# Changing a minibinder against a NinB family protein

The target is a NinB family protein, or possibly one domain of it: MNRDTFPTRRILLRTEMQRHAAHAMINSMPLDDSKPLEIIGREEAKARKLDQNALMWVGPLADIAQQAYHQGRTYSAEIWHELFKVMYLPEDDDPEINLLVKEGYRKWDYLPNGDRICVGSTTKLTVTGFSRYLEQVQAHGASMGVIFHANPRERMAR

The starting design is a 64-residue minibinder: SDDDPLTEEEIAYYASKFEYLLRLAKGGDPEVKDAIDGMKIFFDGNDLDYEITGTRIVLRQREQ

Structure prediction before any mutation:
Amino acid sequence: MNRDTFPTRRILLRTEMQRHAAHAMINSMPLDDSKPLEIIGREEAKARKLDQNALMWVGPLADIAQQAYHQGRTYSAEIWHELFKVMYLPEDDDPEINLLVKEGYRKWDYLPNGDRICVGSTTKLTVTGFSRYLEQVQAHGASMGVIFHANPRERMAR
Amino acid sequence: SDDDPLTEEEIAYYASKFEYLLRLAKGGDPEVKDAIDGMKIFFDGNDLDYEITGTRIVLRQREQ
């Protein structure tokens, strides 16, 4: 029923080697009538701006990890990220959920002992959902005295 | 302008951030790996070449 999500792949067609790689990619892509994959042919679209996920890790999370103290110690970016996902990812019963998340989003799952674990991913947020999430992360960091660095070339396309 | 080549200062900044992500990736978090992949796409989109060794990167303007 549920195939694994196929990751986005991009192959530039400059050489015969790249043409062969494109054929190999297509041959490996699953066929699923209920959840089809898509092939797009277009002129190269250069990604001149950093995507939201990479920006979060090298910007706000790095600043919080470097600067914030909680109960006398610092924590890694990964630990803060786990905490912030628990705190700020949209709940499945959020009345605005359809504006905030992409298909396949679920925040919680349950361990065999009944405890819940956050399984939500920021990569399943829409642009709106991500912006709302990150505002809360930054507000949390600011309440701890974190000064956030500007990230060159972070302008969002609008 | 976003259409201008990255300056040497910007290149150094992003090289440092990429090396930071490489160190974080030792923890195995798939979202950190995704961030690394996103930075590689960003480098390519800004016409940068790179060589990665361990947790180090040499990042430079692509020759024309």

The target's site has a helical part, including Ala54, Trp57, Val58, Glu78, His81, Glu82 and Lys85, and loops running from Lys46 to Asp51 and from Ala150 to Arg153. The binder meets it mainly with two helices and its N-terminal loop. Nothing here is measured in a lab: the structures, and the verdict on every change, come from computer prediction.

Each round changes the running best, which is at first the starting design.

1. What happens with Tyr20Arg and Glu31Tyr? In the binder's first helix, Tyr20 rests on the target's Ala62. In the second, Glu31 lies against Trp57, hydrogen-bonds to Asn53, His81 and Ser121, and forms a salt bridge with Lys85. Predicted affinity decreases sharply, and both changes are dropped. No reliable complex emerges. Losing the salt bridge could be responsible, as could putting a charge beside nonpolar Ala62.

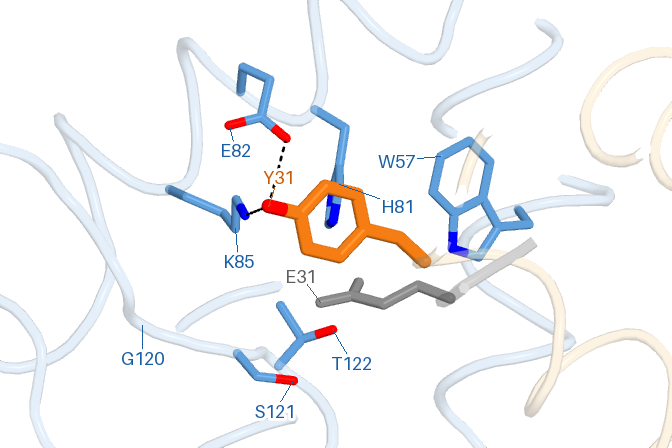
Glu31Tyr near the target's Trp57, His81 and Lys85, with the old side chain in gray, the new one in orange and target residues in blue. Each close-up shows one of several predicted models, with close polar atoms joined by dashes; the text counts only contacts that most of the models share.

2. How does Gly27Asn fare? Gly27, in the first helix, only grazes the target's Glu78. The change is predicted to be tolerated, with no real gain, and is not kept. Asn27 does hydrogen-bond to Glu78, but that bond apparently adds little here.

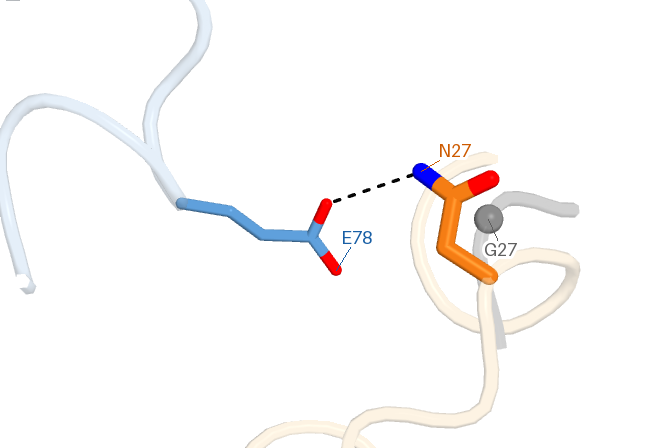
Gly27Asn beside the target's Glu78.

3. What about Leu6Lys, Val32His, Ile41Val and Phe42Tyr together? Leu6, in the N-terminal loop, leans on the target's Arg153. In the second helix, Val32 touches Trp57, Ile41 brushes Ala47, and Phe42 lies across Arg48, Lys49, Leu50 and Arg153. By the model, this variant is far less likely to bind, so it is discarded. It has no dependable pose. Three nonpolar contact residues become more polar at once, and any of them might be the cause.

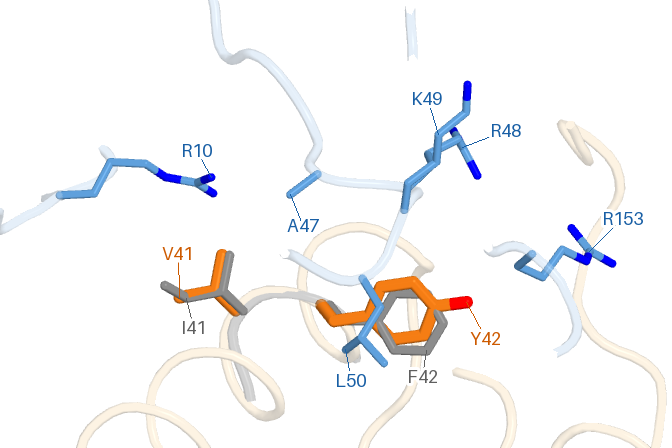
Phe42Tyr and Ile41Val, laid onto the earlier design's pose, near the target's Ala47, Arg48, Lys49 and Leu50.

4. Do Lys26Glu, Thr53Ser, Val58Arg and Gln61Arg make a difference? Binder position 26 is in the first helix and the others are in strands, all without steady target contact. Predicted affinity stays about level, and the running best stands. The new residues also stay off the target, which probably explains the result, although the binder's Glu31 stops packing against Trp57.

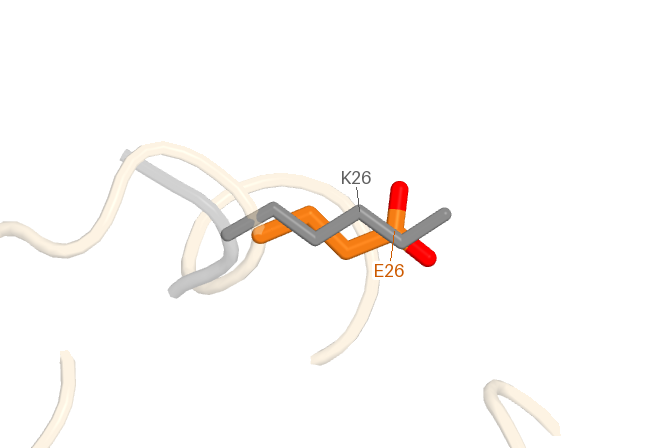
Lys26Glu, with no target residue close enough to draw.

5. What does Asp47Glu do? Asp47, in a binder loop, forms a salt bridge with the target's Lys46. The modelled interaction is essentially unchanged, and Asp47 stays. The longer glutamate makes no lasting contact, suggesting that the bridge contributes little.

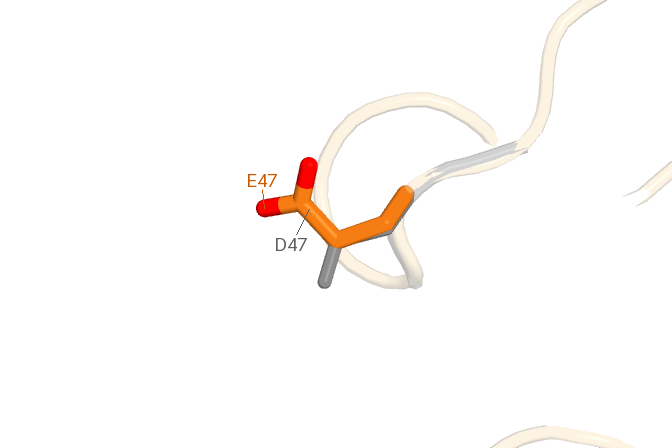
Asp47Glu, with the old binder laid onto the new pose and no target residue near enough to show.

6. What comes of Ala35Phe? Ala35, in the second helix, sits against the target's Ala54 and Trp57. The change is predicted to be severely damaging and is rejected. The model cannot place the binder with confidence, probably because a space that suits a methyl group cannot hold a ring.

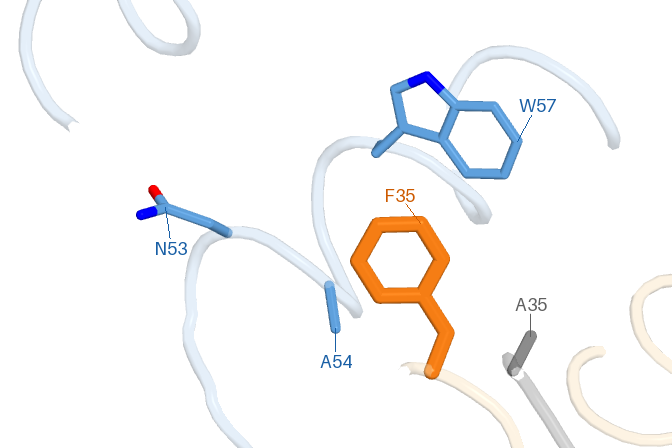
Ala35Phe by the target's Asn53, Ala54 and Trp57.

7. And Asp29Asn? Asp29, in the loop between the binder's helices, lies near the target's Glu82, another negative charge. Predicted affinity increases, making this the new running best. Asn29 hydrogen-bonds to Glu78. An amide of similar size likely relieves the repulsion while offering a hydrogen-bond donor to this acidic patch.

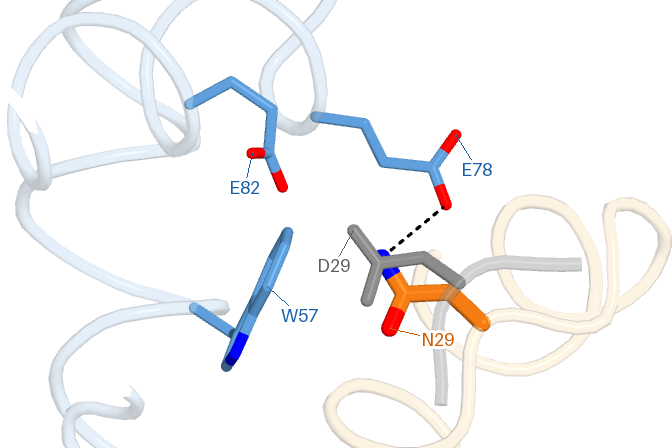
Asp29Asn with the target's Trp57, Glu78 and Glu82.

8. How do Tyr20Trp and Met39Phe fare together? Tyr20 contacts the target's Ala62, while Met39, in the second helix, only skims Leu50, Ala54 and Val58. The modelled interaction gets stronger, and both changes are carried forward. Trp20 spreads over Trp57, Val58, Ala62 and Ala77, and Phe39 settles onto the residues that methionine skimmed. The binder's Tyr14 also reaches Leu50. Fuller coverage of this nonpolar surface is the likely reason, though the two rings' shares cannot be separated.

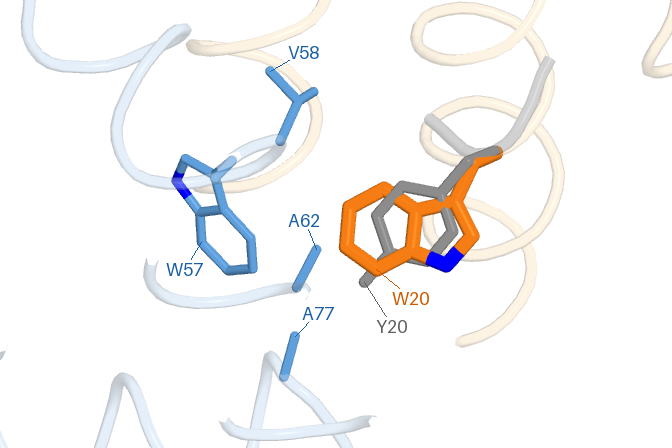
Tyr20Trp among the target's Trp57, Val58, Ala62 and Ala77.

9. What follows from Lys17Gln, Ala35Glu, Asp44Leu and Asp47Lys? Lys17, in the first helix, touches the target's Val58, and Ala35 touches Ala54 and Trp57. Asp44, in the second helix, is near the target's Glu44, and Asp47 pairs with Lys46. Predicted affinity decreases steeply, and none is kept. No trustworthy pose remains. Given round 6, a large, charged residue at position 35 is a natural suspect, but it is not tested alone.

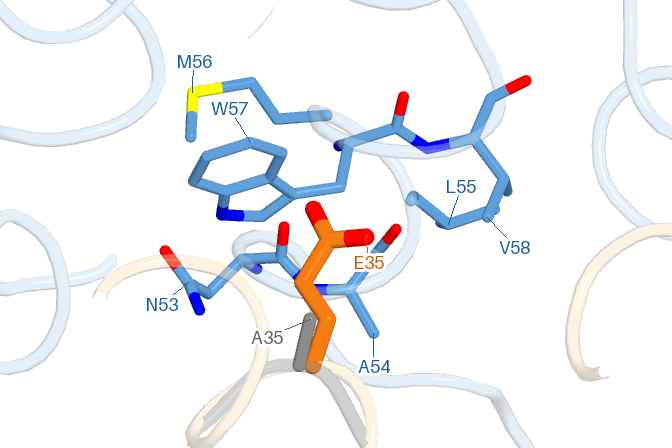
Ala35Glu, laid onto the earlier design's pose, near the target's Ala54, Trp57 and Val58.

10. What does Ala35Ser do by itself? It adds a hydroxyl to the methyl group facing the target's Ala54 and Trp57. The binder becomes much less likely to bind, by the model, so alanine stays. Ser35 hydrogen-bonds to the backbone of Asn53 and Ala54 but loses Trp57. Elsewhere, Glu31 packs less against Lys85, and Val32 against Glu78. Taken with round 6, this suggests the position needs to be both small and nonpolar.

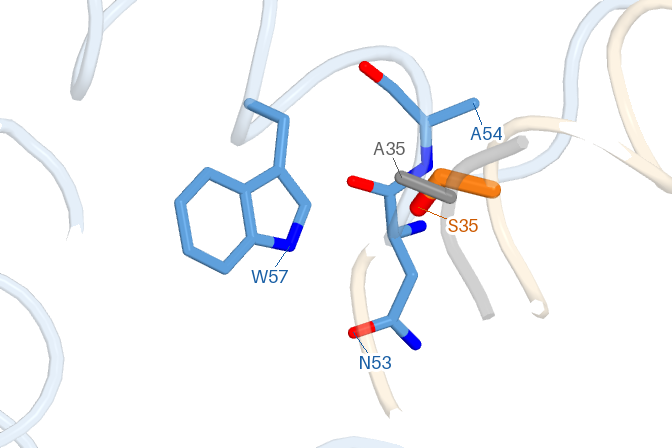
Ala35Ser next to the target's Asn53, Ala54 and Trp57.

11. Where do Trp20Tyr and Leu21Arg lead? Trp20 covers the target's Trp57, Val58, Ala62 and Ala77, and neighboring Leu21 rests on Val58. The pair is predicted to be highly damaging and is set aside. The binder's placement becomes uncertain. Since earlier designs dock with Tyr20, the charged arginine against Val58 seems the likelier cause, though the smaller ring may contribute.

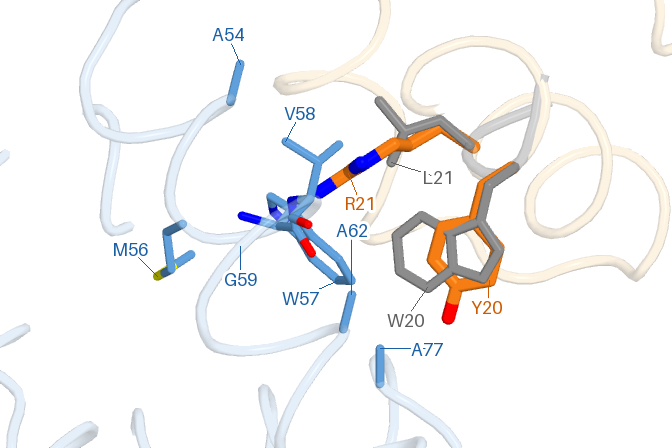
Trp20Tyr and Leu21Arg, laid onto the earlier design's pose, near the target's Trp57, Val58 and Ala62.

12. What is the effect of Val32Asp with Arg62Ala? Val32 now touches the target's Trp57 and Glu78, while Arg62, in the binder's tail, lies near the similarly charged Lys46. The modelled interaction gets weaker, and the running best is unchanged. Asp32 loses Trp57 and brings a negative charge up to Glu78, and Ala62 stays clear of the target. The cost at position 32 plausibly outweighs any relief in the tail.

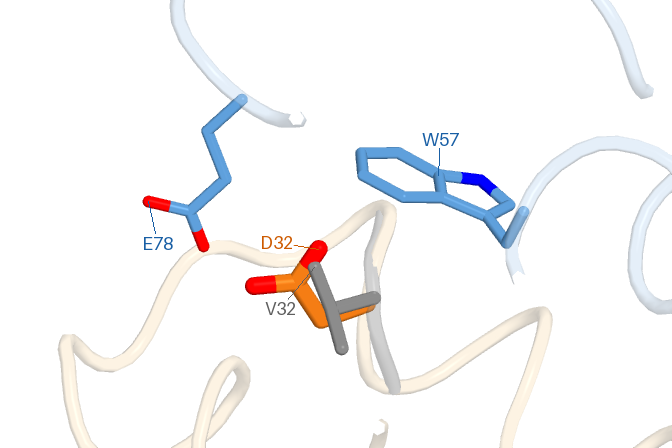
Val32Asp by the target's Trp57 and Glu78, with the old binder laid onto the new pose.

13. How does Gln61Arg do alone? Gln61, in the second strand, has no regular contact with the target. The change is predicted to be neutral and is not adopted. Arg61 makes no steady contact either, and a new backbone hydrogen bond between the binder's Asp3 and the target's Arg48 brings no evident benefit.

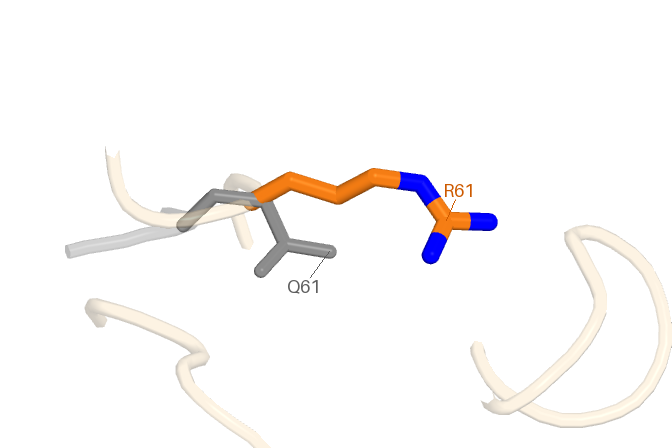
Gln61Arg, with no target residue within drawing range.

14. What about Gly38Val with Phe42Lys? In the second helix, Gly38 lightly touches the target's Leu50 and Asp51, and Phe42 covers Arg48, Lys49 and Leu50. There is a large decrease in predicted affinity, so both are dropped. Val38 presses on Asp51 and Ala54. Lys42 keeps Leu50 and hydrogen-bonds to the backbone of Lys49, but loses the rest of the ring's packing. The binder's Asp47 switches from Lys46 to Arg10. Crowding by valine, or a positive charge beside a basic loop, could be shifting the fit.

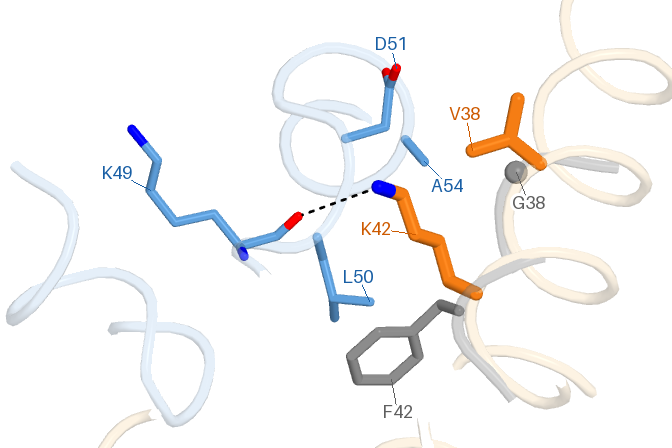
Phe42Lys and Gly38Val near the target's Lys49, Leu50, Asp51 and Ala54, with the old binder laid onto the new pose.

15. What results from Leu6Arg, Tyr14Phe, Leu21Gln and Arg62Asp? Leu6 touches the target's Arg153, Tyr14 in the first helix touches Leu50 and Pro152, Leu21 touches Val58, and Arg62 is near Lys46. By the model, binding is far less likely, and the set is discarded. No convincing complex forms. As in rounds 3 and 11, a leucine at 6 or 21 gives way to something polar, which is suggestive but singles out neither.

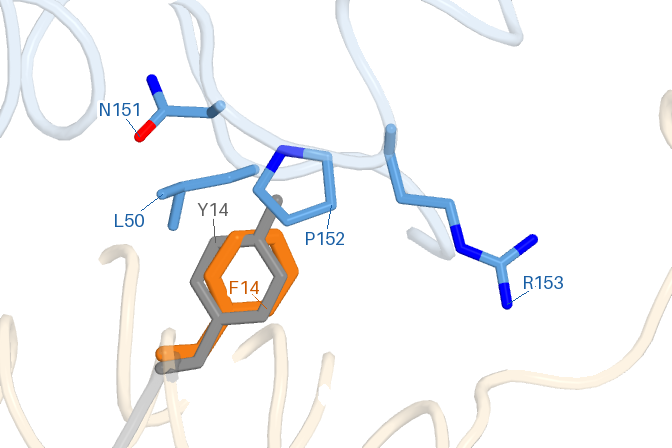
Tyr14Phe, laid onto the earlier design's pose, with the target's Leu50, Asn151, Pro152 and Arg153.

16. How do Gly27Asn, Glu31Asp, Tyr50Thr and Gln61Arg combine? Gly27 grazes the target's Glu78. Glu31 hydrogen-bonds to His81 and pairs with Lys85, close to Glu82. The binder's strand residues Tyr50 and Gln61 have no steady contacts. The combination is predicted to be advantageous and becomes the running best. Asn27 bonds to and packs against Glu78. Asp31 keeps the His81 bond and the salt bridge, and now nestles against His81, still near Glu82. The backbone at binder positions 3 and 4 bonds to Arg48, while Thr50 and Arg61 stay off the target. The shorter acid may fit better, but Gly27Asn and Gln61Arg, each neutral earlier, could help in this setting, as could Tyr50Thr.

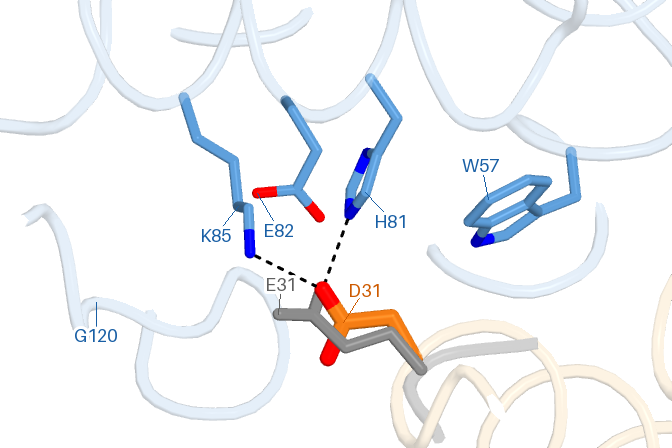
Glu31Asp among the target's Trp57, His81, Glu82 and Lys85.

17. What does Glu10Asn do? Glu10, in the first helix, lies against the target's Pro152 and Arg153 and forms a salt bridge with the latter. Predicted affinity hardly moves, and Glu10 is retained. Asn10 only brushes those residues, and the Arg48 bonds from positions 3 and 4 disappear, while the binder's Asn29 gains a hydrogen bond to Glu82. Either that compensates or the lost contacts matter little.

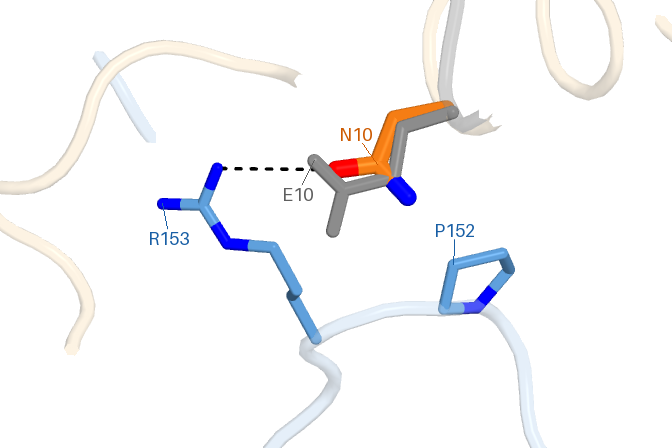
Glu10Asn beside the target's Pro152 and Arg153.

The best design overall comes from round 16: SDDDPLTEEEIAYYASKFEWLLRLAKNGNPDVKDAIDGFKIFFDGNDLDTEITGTRIVLRRREQ

It carries Tyr20Trp, Gly27Asn, Asp29Asn, Glu31Asp, Met39Phe, Tyr50Thr and Gln61Arg. Its interface is confidently modelled, and its predicted affinity is far higher than the starting design's.

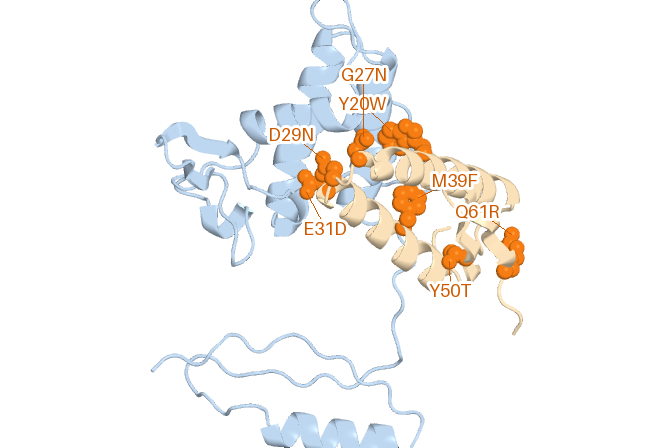
The whole final complex, with the target in pale blue, the binder in pale orange and side chains that differ from the start as orange spheres.

So what does this target want? The predictions favor close nonpolar packing over its Leu50, Ala54, Trp57 and Val58. On the binder, that means large aromatics at 20 and 39, leucines at 21 and 24, valine at 32 and a phenyl ring at 42, though the evidence comes from grouped changes or, for 24, contacts alone. The clearest preference is alanine at 35, where both a ring and a hydroxyl are predicted to be very damaging.

Around that core, the predictions favor a neutral amide at 29 near the target's Glu78 and Glu82, and an acid at 31 facing His81 and Lys85. The binder's Tyr13 and Tyr14 cover Pro152, while the salt bridges from 10 and 47 appear dispensable, and the strand positions tried show no clear effect of their own. The designs that fare best in the model avoid new charges in the nonpolar core, extra acids near Glu78, and hydrogen bonds gained at the expense of packing.